Scientist: The target is a Streptomyces protein containing an RNA polymerase sigma-70 region 2 domain. The site spans several helices and neighboring loops, and the binder is a nanobody, numbered sequentially along its chain.

Target sequence: MSTVSERREAPSLDEPPIDVELIGDSTETALVMQLGTSTREDVNTRTPILIGHLQQLLAEELGADKDETVRRLFHEAYRLLDLKTRPAPDATTFAAYMFMGEVASLTRRFLWVYTQRSRTGVA

Starting nanobody: EVQLVESGGGLVQPGRSLTLSCAASGFTSDDYSLTWYRQAPGKQRELVAFILGGNTYYADSVKGRFTISRDNAKNSIYLQMNSLRPEDTALYYCAALDIRRPYGRRAKIYWGQGTQVTVSS

This is the structural model for those sequences.
Amino acid sequence: MSTVSERREAPSLDEPPIDVELIGDSTETALVMQLGTSTREDVNTRTPILIGHLQQLLAEELGADKDETVRRLFHEAYRLLDLKTRPAPDATTFAAYMFMGEVASLTRRFLWVYTQRSRTGVA
Amino acid sequence: EVQLVESGGGLVQPGRSLTLSCAASGFTSDDYSLTWYRQAPGKQRELVAFILGGNTYYADSVKGRFTISRDNAKNSIYLQMNSLRPEDTALYYCAALDIRRPYGRRAKIYWGQGTQVTVSS
């Protein structure tokens, strides 16, 4: 048995690479959507995509242990994604639209942090 | 201690179907985002599909062919793979992402050991 509290992880710990362009495009698409011209179907199509992108960024090492601003972003993301605070399936289109916008805005902020930390060695 | 066990992989011919299963223990599925990833030889691991609450996501390469589902009573998720192609050949991993981390820390990911899917004549 391991003498350390070893967590069971896959033999390869390679995280999926972050597709910065894809995530940037998805957040921009959502943020330019207008409430008055968006259907509930449009919002329902976009929101899971944004949540998936945010989740990928939440698994990245972004320095939350040493940077309170980054730590607050993680706290905001977990609060936003808490199932108890999500719009119910029967919520109004306004509520669903507002939630999509919050996810998109927060995802863009995470993407900015990611790109700033990864520029060394990638640029 | 979160544990994930994948099953259902195998060798199949192109155009056929296969269902992968991932049994989870050590948590309820409500606490985690559950995700399928895959890694082909010589390539980076990629996200295939996830399910969290009522939300699902599919990579473009599998959209319309793969379906993720959840059975909360069995604490399991499934990946139904239809119209399989040789490029779907990969080691498929189930992963759990803890999205309710207190104190604003990085999300913790737990991985299964993987189940091999090979699509060839």
């Amino acid at each position: 048995m391991s003498t350390v509290s070893e967590r069971r992880e896959a033999p390869s710990l390679d995280e999926p690479p972050i597709d910065v362009e894809l995530i940037g495009d998805s957040t921009e698409t959502a943020l330019v959507m207008q409430l008055g011209t968006s259907t509930r179907e449009d919002v329902n199509t976009r929101t899971p995509i944004l949540i998936g992108h945010l989740q990928q960024l939440l698994a990245e090492e972004l320095g939350a242990d040493k940077d309170e601003t980054v730590r607050r972003l993680f706290h905001e993301a977990y609060r936003l994604l808490d199932l108890k605070t999500r719009p119910a399936p029967d919520a109004t289109t306004f509520a669903a639209y507002m939630f999509m916008g919050e996810v998109a805005s927060l995802t863009r902020r995470f993407l900015w942090v990611y790109t700033q930390r990864s520029r060394t060695g990638v640029a | 201690e979160v544990q994930l066990v994948e099953s259902g992989g195998g060798l199949v011919q192109p155009g056929r179907s296969l269902t992968l299963s991932c049994a989870a223990s050590g948590f309820t599925s409500d606490d985690y985002s559950l995700t399928w990833y895959r890694q082909a030889p010589g390539k980076q691991r990629e996200l295939v599909a996830f399910i969290l609450g009522g939300n699902t996501y599919y990579a473009d390469s599998v959209k319309g062919r793969f379906t993720i589902s959840r059975d909360n009573a069995k604490n399991s998720i499934y990946l139904q793979m239809n119209s399989l192609r040789p490029e779907d050949t990969a080691l498929y991993y189930c992963a759990a992402l803890d999205i309710r981390r207190p104190y604003g820390r990085r999300a913790k990911i737990y991985w299964g050991q993987g189940t091999q899917v090979t699509v060839s004549s």

Colleague: The structures and binding outcomes here are all predictions, with no measurements behind them. Each variant is built on and compared with the parent sequence, meaning the best design so far.

Scientist: Is the effect of S33G+R101P on affinity enhancing, neutral or detrimental?

Colleague: Strongly detrimental, by prediction. In the parent, S33 of CDR1 hydrogen-bonds to target Q55, and R101 of CDR3 rests against target Y78. The variant has no reliable bound arrangement. Glycine removes the bonding hydroxyl, which may matter, but this pair cannot separate the two effects.

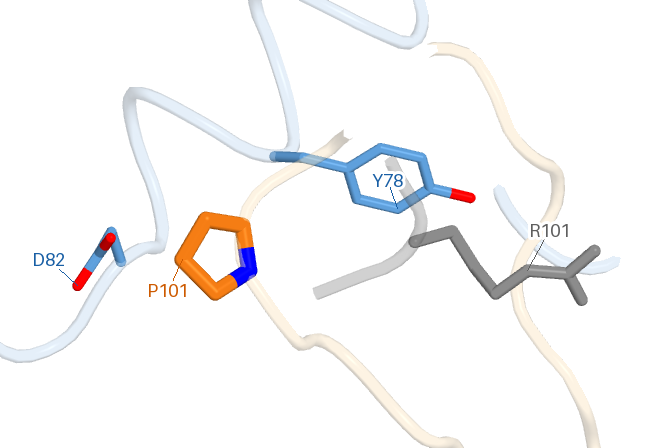
R101P is laid onto the parent's pose, with the old side chain gray, the new one orange, and target Y78 and D82 blue. Only one of the repeated predictions is pictured each time, with dashes for its possible hydrogen bonds; the text follows the consensus of the predictions, so the two can differ.

Scientist: Would R105K+R106Y be preferred over the parent sequence?

Colleague: No, the parent is predicted to bind far better. Its R105 forms a salt bridge with target D65, though near the like-charged R71. Its R106 lies along target A59, E60 and E61, hydrogen-bonding to the A59 backbone. The variant cannot be placed with confidence. Lysine keeps a positive charge, but tyrosine gives one up beside an acidic loop, a plausible cost.

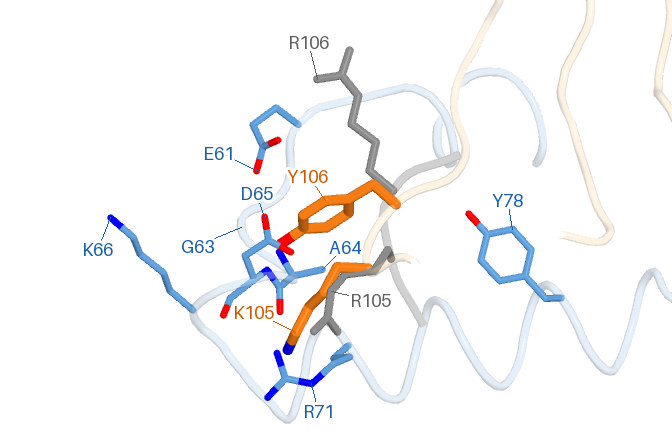
R105K+R106Y is overlaid on the parent's pose near target E61, D65, R71 and Y78.

Scientist: Would G53S+Y57K be a gain or a loss for binding?

Colleague: A large predicted loss. In CDR2, G53 grazes target L83 and R86, while Y57 covers target I49. No dependable pose emerges for the variant. Lysine may be a poor substitute for a ring against that hydrophobic side chain, although the serine could contribute.

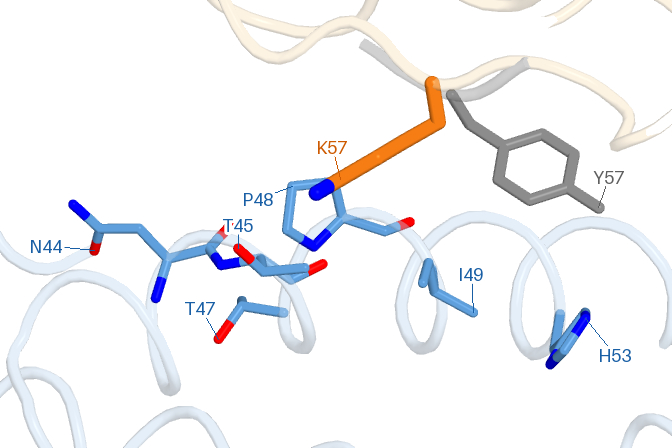
Y57K is superimposed on the parent's pose beside target P48 and I49.

Scientist: How would you classify the effect of I109R?

Colleague: Enhancing, in the prediction, so it joins the parent sequence. I109 in CDR3 sits against target A59, whereas arginine only brushes Q55, Q56 and A59. Elsewhere, binder W111 gains a hydrogen bond to target E15. A polar side chain may suit these partly polar surroundings, but its light contacts don't explain the improvement.

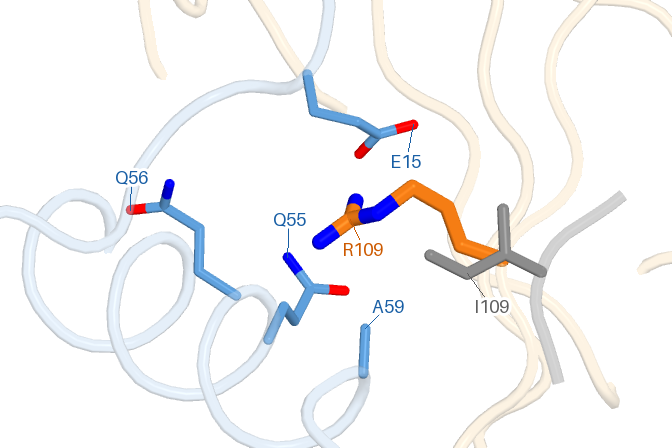
I109R is shown with target E15, Q55, Q56 and A59.

Scientist: Would Y57R+G104F be preferred for engaging the target?

Colleague: No, the parent's predicted binding is much better. Y57 lies against target P48 and I49, while arginine finds no lasting partner. F104 in CDR3 meets target R71, where glycine only skims Y78, but the nanobody shifts and its R101 loses contact with target Y78. Either the missing ring or the added bulk could be responsible.

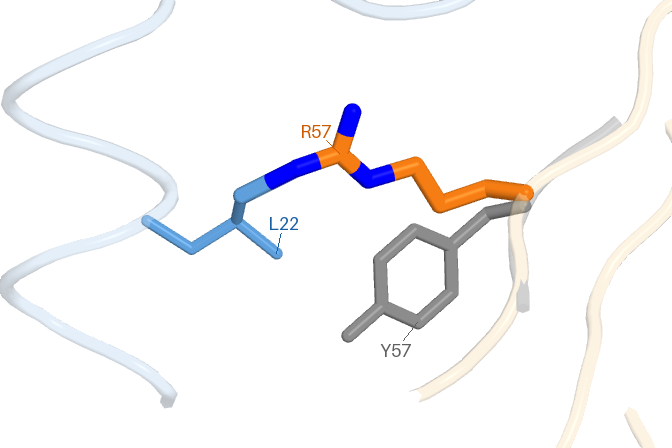
Y57R is shown near target L22, with the parent laid onto the variant's pose.

Scientist: Is F50Q+I99Y a gain or a loss?

Colleague: A large computed loss. F50 in CDR2 covers target P48, I51 and G52, and I99 in CDR3 touches target Y78. The variant's placement is uncertain. Glutamine would bring a polar amide to a nonpolar helix surface, and tyrosine needs more room than isoleucine, so both are suspects.

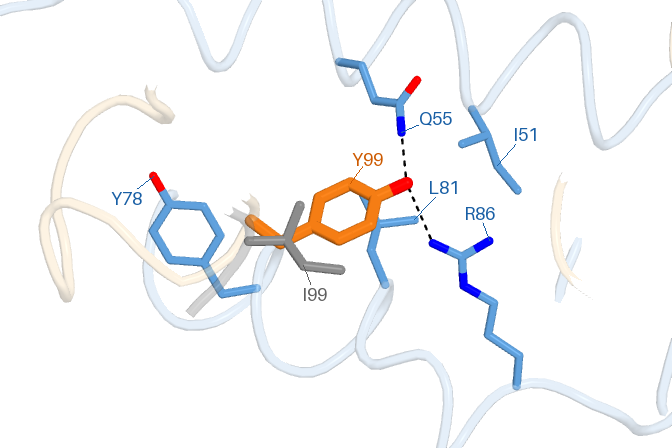
I99Y appears among target I51, Q55, Y78, L81 and R86.

Scientist: Is R100Q+A107G enhancing, neutral or detrimental?

Colleague: Detrimental, as modelled. In CDR3, R100 has no stable partner, and glutamine only just reaches target D82. G107 keeps alanine's backbone hydrogen bonds to target L58 and Y78 but loses its packing against both, suggesting that the methyl group fills useful space. Binder R106 gains a hydrogen bond to the target's A59 backbone, while binder R45 loses its hold on target D14.

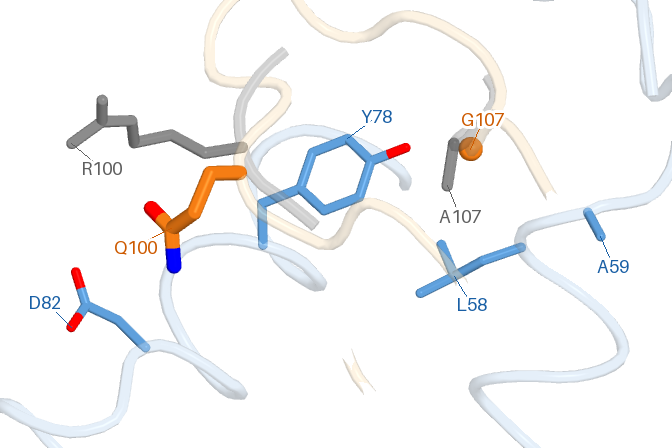
R100Q+A107G is drawn with target L58, A59, Y78 and D82.

Scientist: Would L52F+A107G be preferred over the parent sequence?

Colleague: No, the parent is expected to bind better. In CDR2, phenylalanine exchanges leucine's contact with target R86 for one with L83. G107 again keeps the backbone bonds without the packing, and binder R106 again bonds to target A59. Two setbacks sharing A107G point toward the missing methyl, though neither isolates it.

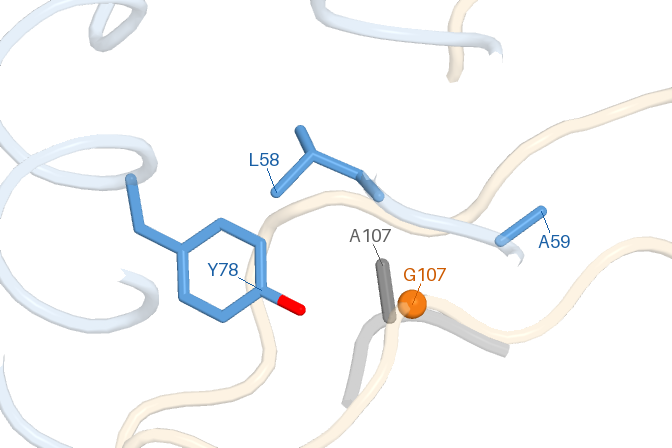
A107G is shown beside target L58, A59 and Y78.

Scientist: Would R106W alone be a gain or a loss?

Colleague: A large loss in predicted binding. Arginine runs along target A59, E60 and E61, and with tryptophan there is no convincing complex. Here a single replacement is responsible. That acidic loop probably suits a flexible, positive side chain better than a bulky neutral ring.

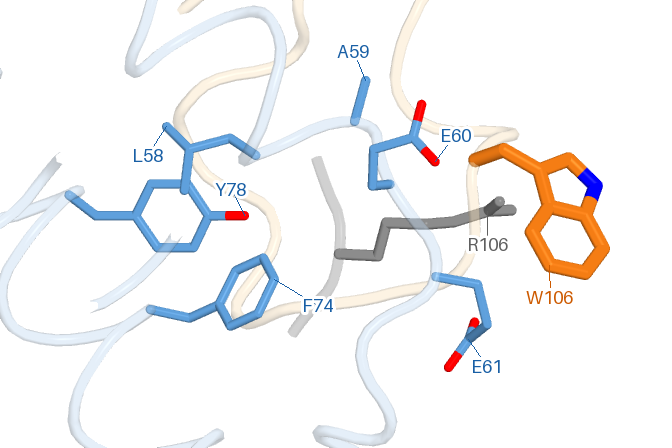
R106W is laid onto the parent's pose near target A59, E60, E61 and F74.

Scientist: What effect does S33T+R106K have on affinity?

Colleague: A neutral one, by prediction, so the parent stays. T33 keeps serine's hydrogen bond to target Q55 and also presses against it. K106 contacts target E61 and F74 instead of A59, E60 and E61. Preserving the hydroxyl and the positive charge may be why the pair is tolerated.

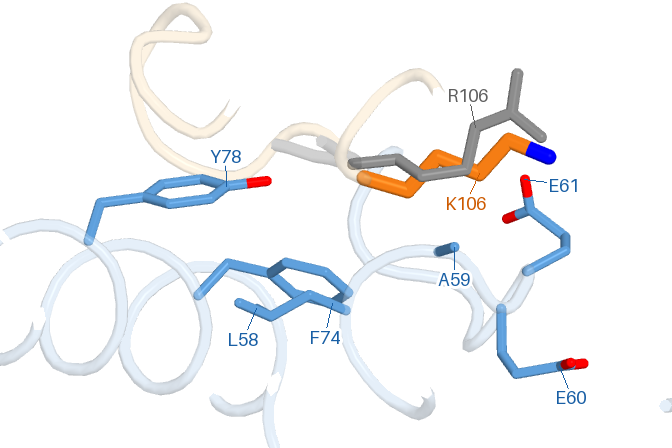
R106K appears with target A59, E60, E61 and F74.

Scientist: Would Y57W+R109S be favored over the parent?

Colleague: No, the parent binds far better in the prediction. Its Y57 rests on target P48 and I49, and its R109 lightly touches target Q55, Q56 and A59. The variant yields no trustworthy pose. Tryptophan may fit poorly despite being aromatic, or serine may lack the necessary reach or charge.

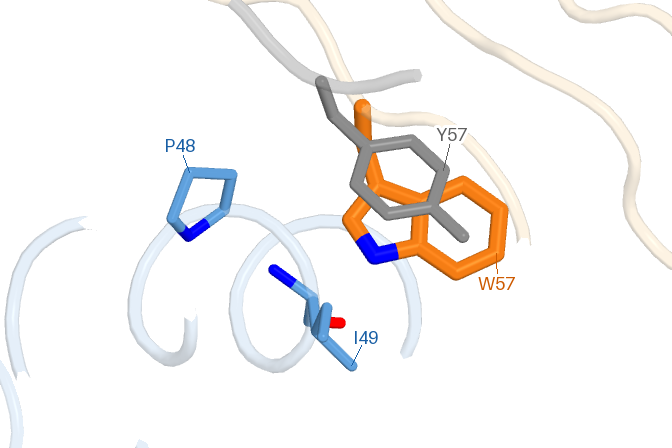
Y57W is drawn beside target P48 and I49.

Scientist: Is S33Q+L97S a gain or a loss for binding?

Colleague: A large modelled loss. Both parent residues engage target Q55, S33 through a hydrogen bond and L97 of CDR3 through packing. No bound arrangement is well supported afterward. Glutamine may be too long to reproduce the bond, and serine too small to replace leucine's nonpolar surface.

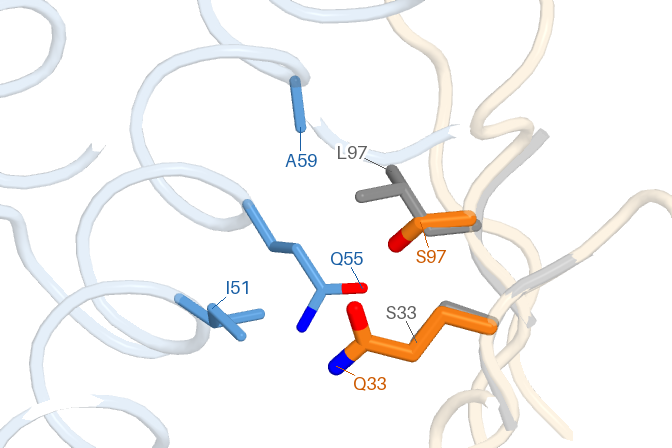
S33Q+L97S is overlaid on the parent's pose near target I51, Q55 and A59.

Scientist: How would you classify L52Y+R105Y?

Colleague: Neutral for predicted affinity, and it is not carried forward. Y52 trades leucine's contact with target R86 for L81 and L83, hydrogen-bonding to the L81 backbone. Y105 retains the backbone bond to target Y78 and adds packing against A64, D65 and R71. Binder R106 reaches target F74, but binder W111 loses its bond to target E15. Extra contacts need not add up to an advantage.

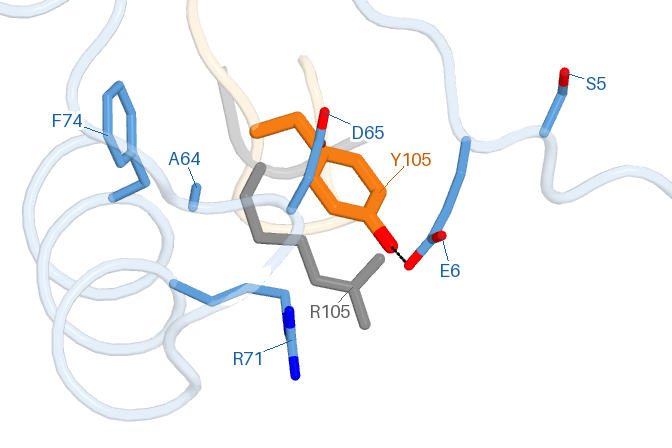
R105Y is shown among target A64, D65, R71 and F74.

Scientist: Would G53W+R105H be preferred?

Colleague: No, the two are predicted to bind about equally, so the parent stays. Where G53 hardly reaches the target, tryptophan lies against its I51, L83, R86 and F99. H105 keeps the backbone bond to target Y78 and meets A64 and R71. Again binder R106 gains target F74 while binder W111 loses its E15 bond. Position 105 may tolerate variety because its recurring bond uses the backbone.

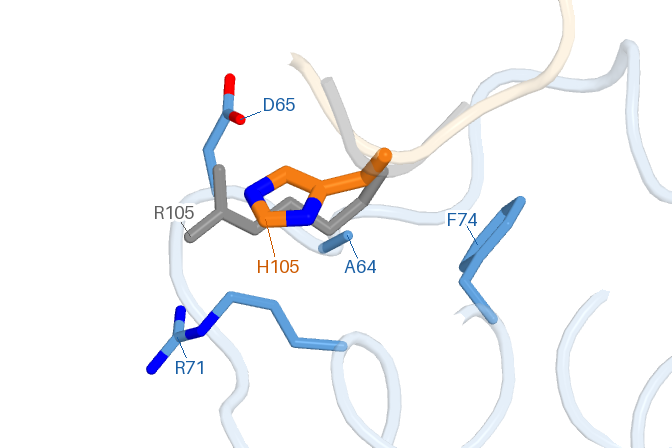
R105H appears near target A64, D65, R71 and F74.

Scientist: Would S29V+R101P be a gain or a loss?

Colleague: A predicted gain, and both replacements enter the parent sequence. Position 29 in CDR1 makes no persistent contact either way, and P101 rests on target Y78 as arginine does. Binder N55 and R109 gain contacts with target I51 and E15, respectively, while the binder's R45 loses target D14 and its W111 loses the E15 bond. Proline might steady CDR3, though its effect is not isolated. Its acceptance here casts suspicion on S33G in the earlier pairing.

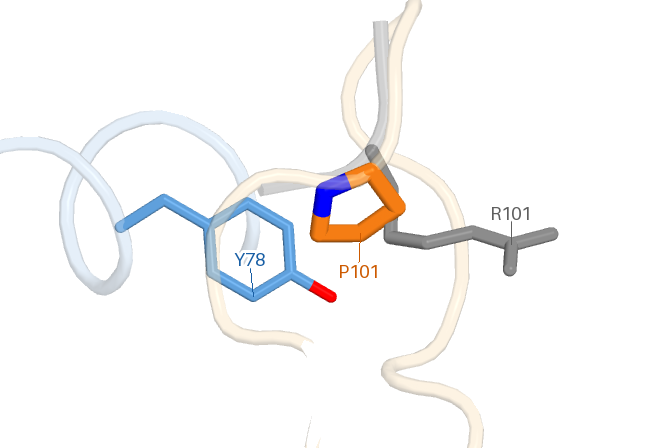
R101P is drawn against target Y78.

Scientist: Is N55I+R100H enhancing, neutral or detrimental?

Colleague: Enhancing, as computed, and both are kept. N55 in CDR2 touches target I51, while isoleucine covers P48 too, plausibly a better match for that nonpolar patch. R100 skims target Y78 and D82, and histidine only D82. Binder Y103 gains a hydrogen bond to target E68 and packing against R71 and R72, while binder R106 loses its packing against target A59. Neither replacement can take sole credit.

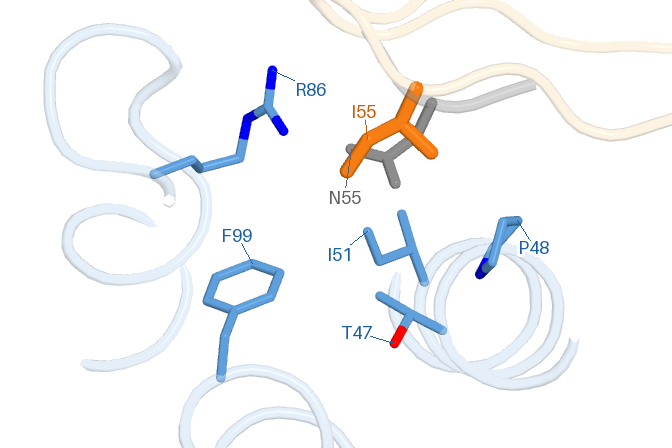
N55I is shown with target T47, P48, I51, R86 and F99.

Scientist: Which design comes out best overall?

Colleague: The one carrying S29V+N55I+R100H+R101P+I109R. It is predicted to bind far better than the start, with a confidently modelled interface.

Its sequence: EVQLVESGGGLVQPGRSLTLSCAASGFTVDDYSLTWYRQAPGKQRELVAFILGGITYYADSVKGRFTISRDNAKNSIYLQMNSLRPEDTALYYCAALDIHPPYGRRAKRYWGQGTQVTVSS

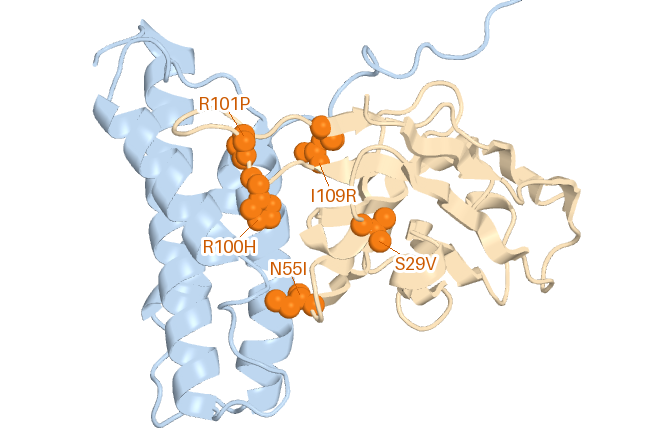
The whole final complex shows the target in pale blue and the binder in pale orange, with side chains that differ from the start as orange spheres.

Scientist: So what does this target want from a binder?

Colleague: The predictions favor nonpolar cover for target P48, I49, I51 and G52, supplied by binder F50, I55 and Y57. At target Q55, they favor a small hydroxyl side chain at binder position 33, alongside L97. Around target L58 and Y78, they favor binder A107, with its methyl group and backbone bonds, and accept P101 against the ring.

Acidic target residues find partners in the best design: binder R105, R106 and R109 form salt bridges with target D65, E61 and E15, respectively, and binder Y103 hydrogen-bonds to target E68. A flexible positive side chain appears important at 106, whereas 105 also accepts tyrosine or histidine in the pairs tried. Framework residues Y37, Q44, R45, Y93 and W111 support the target loop around L13, P16 and P17.

The predictions argue against tryptophan at binder position 106. Less certainly, because the replacements come in pairs, they also disfavor tyrosine there, glycine at 107, losing the hydroxyl at 33, polar residues at 50 or 97, and replacing Y57.